Tuning a minibinder against a protein-arginine rhamnosyltransferase

The binder covers a patch of helices, strands and loops on the protein-arginine rhamnosyltransferase of Kerstersia gyiorum, where aromatic side chains lie among polar and charged ones. It is a helical minibinder of 64 residues. All structures and binding outcomes here are computed predictions, not measurements.

Target sequence: MTPAASALSADLFCRVIDNYGDIGVCLRLARNLSRDHGWQIRLWVDVPEALARLEPSATLHDGRGWLEGIELVHWNASPPDLPPLDICIEAFACDPPAAYLARLSPDRNLWLNLEYLSAEPWVTGCHLLPSQQANGVPKYFFFPGFLPGTGGLLREPDLLVERTHWQADRKHATALLESLGLEEAALAQWRLADCRLINLFCYPHAPLPALTSALARDTRPTLLLVPEGVAPALPAGRQGRLHVARNAFVRHAEFDRLLWSADLNLVRGEDSLVRAVWAGRPLLWHIYPQDDAAHLEKLQAWLACGSLPPAVQEAFMAWNQDSPPQPAANPDTMHSWANLLNGPAWQAWKQHARHDSDTQARQPDLGQQLVAFCQGKLPSP

Starting binder: MSSRELPKRVALQLIDGAINYIDQNPDFDFDEVEGTTELNYSKEIEELYDKLDALLKKAKEKSQ

This is the structural model for those sequences.
């Protein structure tokens, strides 16, 4: 156990909106604050079933439970009336219960709104600004991000050491794939010399036919892993040089290892993006669509943080075309994917992915920055 | 890139925060600023005030 120089206590409120993405971020943060920083954590979840999918040992009895020293609380229309801990972390403006908020005091408690991830420049001007609330307690914006002046990215202390060890020997990926219950034909595909591994975790409107056609005709064999529930219309099985295999929903540690094992990660949402950055491998981000197309500005801001080759930047934009695919749009042709996956752009993409991981790792991580802020703001005992 | 192009959601949260701050700090007289009224607020609230003032001025210009 790490000595607790900053053993604080926090309520972390989570509501499931993007399937399992929001609870996934909150569970990783709860574990990081508890395990790596010694905080007492009470995790409030609205959909305990979603938490149980990520961590089957997270069981609640009468709306209460424990996971790895983290207290679990089911909150619904009639949440339990518990005294606030030192810190209230409201994830993604989920609006904690009014009775709870009424018990917060500016003399005793700190209130944060943990915001969505963005690379947009305006974030640096808003990070850590207060929004005075009706109860007299300021609620501080806490923005994760890629830029200096943001709250950083969530990264466990040993994550990159573990990643490097994992990636040093292909046998680790083989053992993981064998543990997933994949059909023998998929494992046989993986054992072919030069087989590419790709994780596919996308929203329903991803332009899959161009990708799968290109992989089917590619010179390298490919194993494409698709989690249950993702792209349900995509047929499993062999298509030329491509084998599509479905894998069961996995826990966070196994998900990280899948990302570390792949040559290319096609990820969606915010948690998976951050994890794919830490994998240090090429990634395509399928950004969550927004009604006012604000998501395209977020994507362009993230692309502007790096120096990706123009062909890769075009692939990001094409991957995020508003659905359905435009019939008269420039085709996502086989030669376009072939150049990305086999040409000089591929080598530059690999180098960029590792460089980006290293660059982000030199900055304080989200947990470090959140802890430092809270220590500086809380009243002395 | 200019930080003045805030998303509407964030801008509204900042405006709501400034309104609550004013309501909770009766020394603050936003409507009676005739030049020398001193505001007693923290550095963080000062930044919020500056951003809100800029947004209100922009809104007044557009409504005319």

The starting binder is our first working design, the best so far, on which new substitutions are made. Substitutions always refer to the binder.

Design 1 makes S3D and G17Q, and their predicted effect is to reduce binding greatly. Both sit in helix 1, where S3 has no stable contact and G17 just grazes target S131 and Q132. Afterwards the binder cannot be placed reliably. Glycine has no side chain, so glutamine may crowd the target strand, though S3D could contribute. The working design stays.

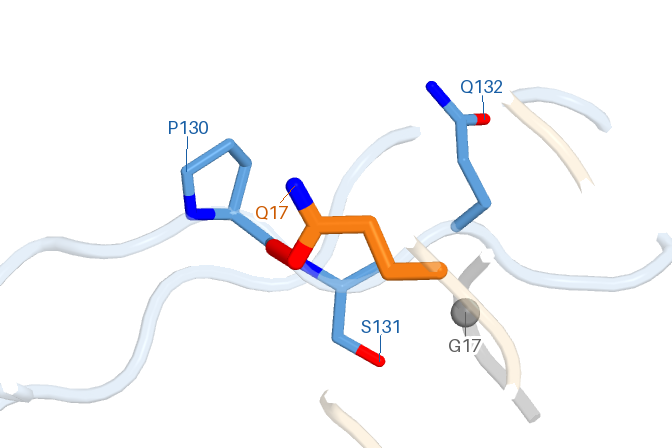
G17Q beside target P130, S131 and Q132, with the old residue in gray, the new in orange and the target in blue. Throughout, dashed lines are the polar contacts of just the one model drawn; some don't hold up in repeat predictions, and the text doesn't count them.

Once P7K and K43F are made in design 2, the binder is predicted to grip more tightly. In helix 1, lysine rests against target W122 as proline did, while position 43 in helix 2 has no lasting contact before or after. The binder shifts, and its S3 gains a hydrogen bond to target E120. Removing proline may let the helix settle differently, but neither substitution is tested alone. This becomes the working design.

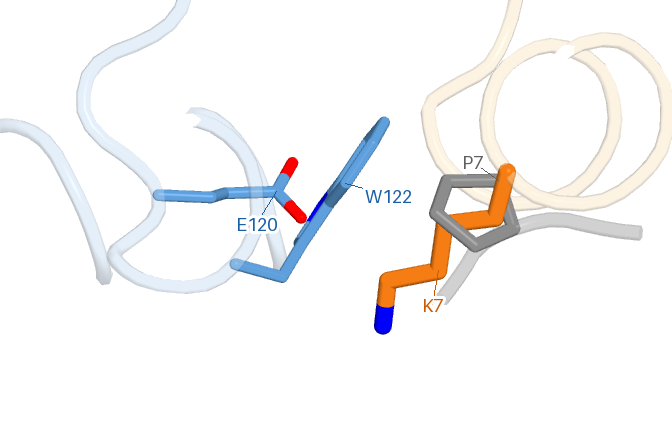
P7K near target E120 and W122.

In design 3, L6F, A11S and L12E together are predicted to be affinity-neutral. All lie in helix 1. L6 touches target W122, and the larger phenylalanine also reaches E115, Y116 and F143. Binder positions 11 and 12 stay off the target. The broader contact brings no net gain, and the set is dropped.

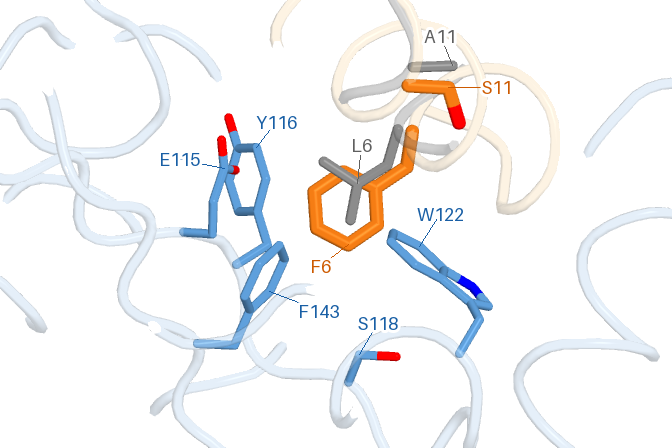
L6F and A11S with target E115, Y116, W122 and F143.

Design 4, with Y41S and E44G, is expected to perform on par with the working design. Y41 in helix 2 brushes target L129, and the binder's loop residue E44 brushes target G125. Both contacts vanish, suggesting that they contribute little. Neither substitution is kept.

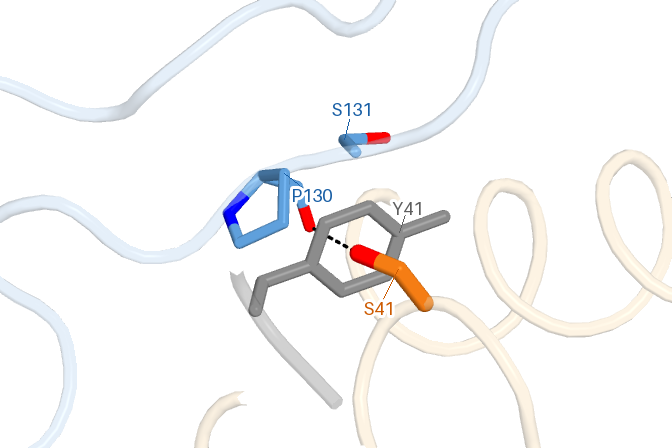
Y41S near target P130 and S131, with the old binder laid onto the new pose.

What S3W and K7Y do to predicted binding in design 5 is reduce it sharply. Early in helix 1, tryptophan trades serine's hydrogen bond to target E120 for one to the L117 backbone, and spreads over target residues 117 to 120, W285 and K298. Tyrosine, like lysine, lies against target W122. The added contacts do not explain the loss, and the pair is discarded.

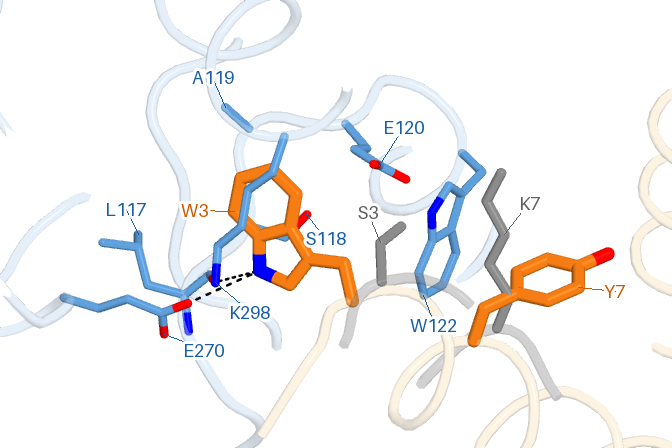
S3W and K7Y among target L117, E120, W122 and K298.

With R4L, V10F and Q24L in helix 1, design 6 is predicted to grip more loosely. L4 gives up a salt bridge to target D292, and L24 cannot keep glutamine's hydrogen bonds to target Q132 and Q133. F10 retains target C126 and F141 but leaves W122 for L129 and F143. The binder shifts, its S3 meeting target E297 while its M1, R9 and L14 lose packing. Lost polar bonds or added bulk could be responsible. The working design stands.

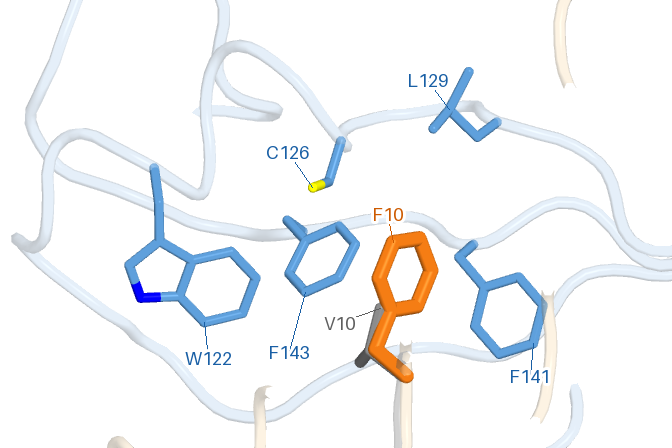
V10F among target W122, C126, L129, F141 and F143.

For design 7, L6M and Y41I amount to an affinity-neutral change in the modelled complex. Flexible methionine in helix 1 keeps target W122 and adds Y116, which binder M1 releases, so the exchange may simply balance. I41 in helix 2 loses the faint contact with target L129. Neither is carried forward.

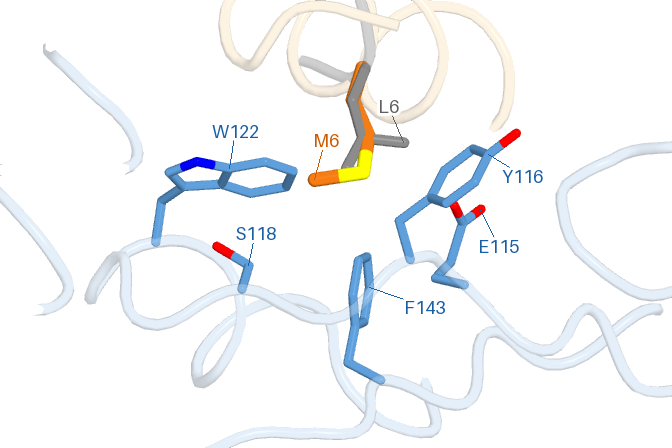
L6M beside target Y116, W122 and F143.

Design 8, carrying M1E, Q13H and L14V, is predicted to perform far worse than the working design. At the binder's tip, M1 lies against target Y116 and hydrogen-bonds through its backbone to D18. Glutamate instead sits near target E115, where like charges probably repel. In helix 1, H13 preserves glutamine's contacts with target S131 and F141, while the shorter V14 keeps target L129 but loses F141. All three are dropped.

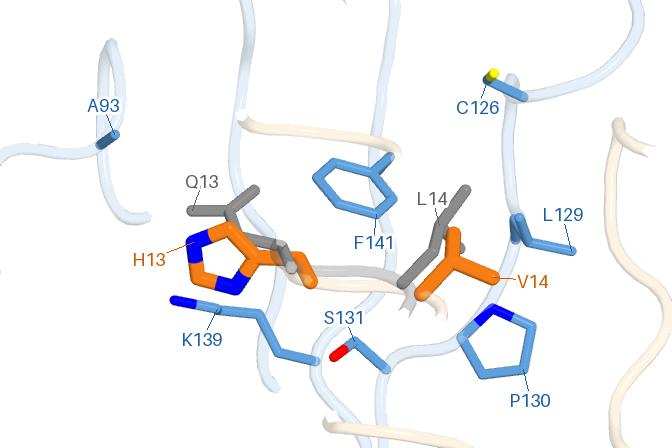
Q13H and L14V with target L129, S131 and F141.

Design 9 combines Q13E and G17Q in helix 1, and the predicted effect is a large loss of binding. Q13 had a backbone hydrogen bond to target S131 and leaned on F141, but now no dependable placement emerges. G17Q is shared with design 1, which strengthens the crowding explanation without excluding harm from the new charge. The working design is unchanged.

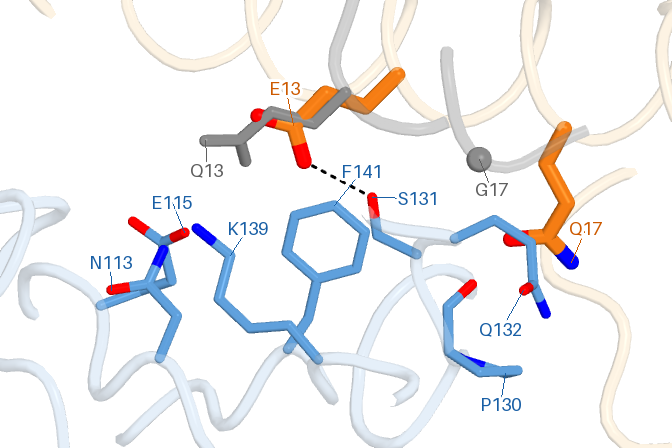
Q13E and G17Q near target E115, S131, Q132 and F141.

Once R4K, T36I and Y41S are made, design 10 is expected to grip about as tightly as the working design. K4 in helix 1 loses the salt bridge to target D292, which therefore seems dispensable. In helix 2, neither I36 nor S41 holds the target, though binder F43 now meets target W122. None is adopted.

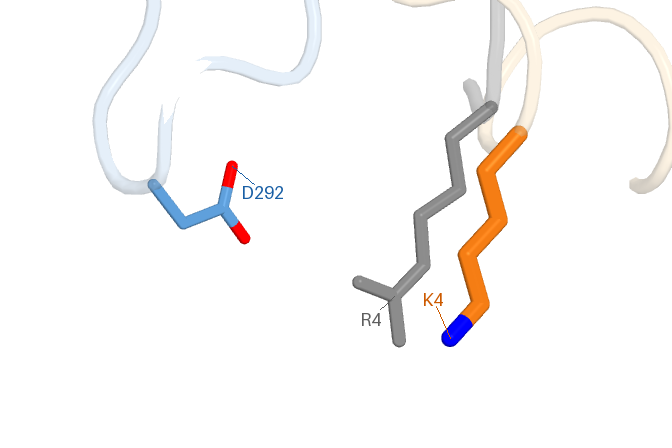
R4K and target D292.

In design 11, L6R, Q24R and Y41A are predicted to be strongly affinity-reducing. In helix 1, R6 abandons target W122 for a salt bridge to E120 and a hydrogen bond to the Y116 backbone. R24 swaps bonds to target Q132 and Q133 for one to the A134 backbone and contact with G136. A41 in helix 2 only skims target G125, and binder M1 leaves target Y116. The new polar contacts apparently cannot replace the old ones, and the set is rejected.

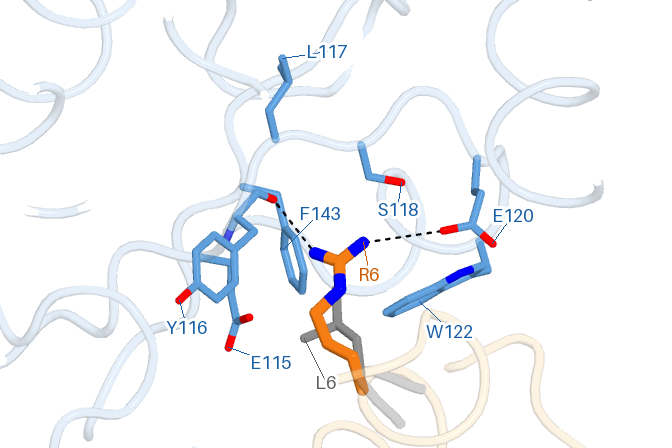
L6R among target Y116, E120 and W122.

Against the target, design 12, with K7R, R9P and Q24R in helix 1, is predicted to perform far worse. Previously K7 touched target W122, Q24 bonded to target Q132 and Q133, and R9 formed a salt bridge with target E115 while contacting F92 and A93. The new placement is too uncertain to read. Proline removes that charge and tends to break helices, making it a plausible but unproven cause. Nothing is kept.

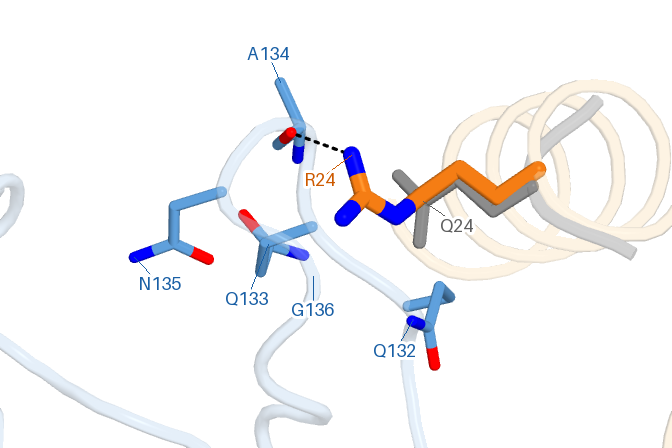
Q24R beside target residues Q132 to G136.

What Y21Q and Q24S do in design 13 is reduce predicted binding. Late in helix 1, Q21 still rests on target Q132 as tyrosine did, but S24 loses the hydrogen bonds to target Q132 and Q133. Serine is probably too short to reach, although losing the tyrosine ring may also matter. The working design remains.

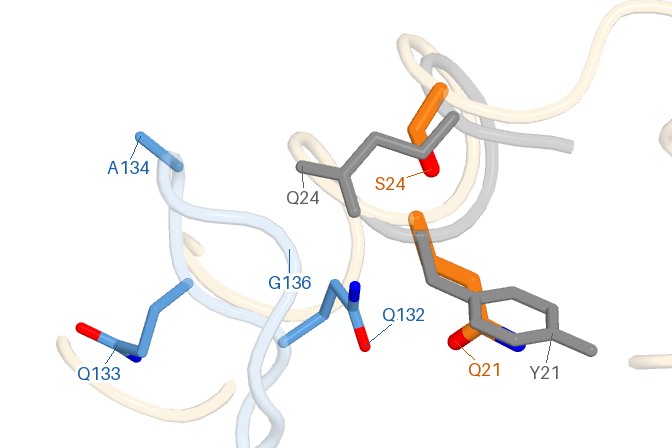
Y21Q and Q24S near target Q132 and Q133.

Once L6F, A11S and E34K are made, design 14 is predicted to grip far more tightly. In helix 1, F6 extends leucine's contact with target W122 to E115, Y116 and F143, a largely aromatic setting that plausibly suits a ring. Binder F43 also settles against target W122 and C126. Position 11, and position 34 in helix 2, remain clear of the target. Design 3 shares L6F and A11S without gaining, so the difference lies in adding E34K, keeping L12, or both. Neither position has a contact that explains it, though a less negative binder might suit the nearby target glutamates. This becomes the working design.

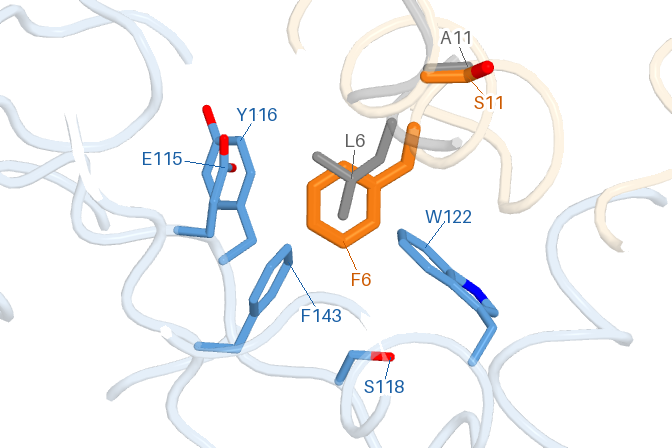
L6F and A11S beside target E115, Y116, W122 and F143.

The best design overall is design 14, which carries L6F, P7K, A11S, E34K and K43F and is predicted to bind far better than the start.

Its sequence: MSSREFKKRVSLQLIDGAINYIDQNPDFDFDEVKGTTELNYSFEIEELYDKLDALLKKAKEKSQ

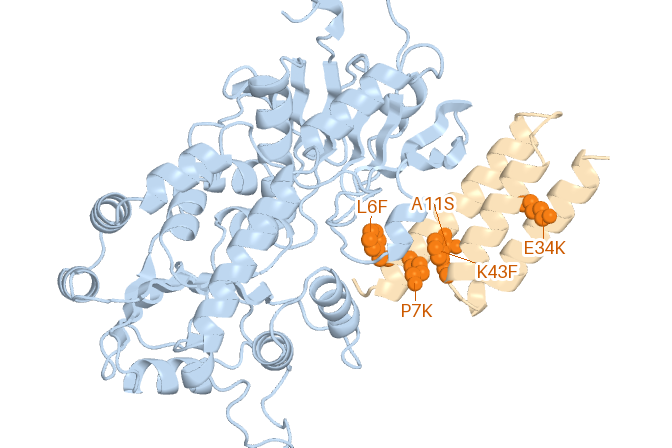
The whole final complex, with the target pale blue, the binder pale orange and side chains that differ from the start as orange spheres.

The predictions favor an interface carried by helix 1. Binder F6, V10 and L14 supply hydrophobic side chains to the surface around target W122, L129, F141 and F143, supported by binder K7 and, from helix 2, F43. Position 6 accepts leucine, methionine or phenylalanine. Polar contacts flank this patch: binder R9 pairs with target E115, binder Q13 meets target S131, and the amides of binder N20 and Q24 engage the target's Q132 and Q133 stretch. Binder positions 41 and 44 appear tolerant.

Because substitutions came in groups, the cautions are inferences. The predictions favor keeping serine at binder position 3, glycine at 17 and glutamine at 24. They disfavor proline in helix 1, arginine at position 6, and acidic side chains near target E115.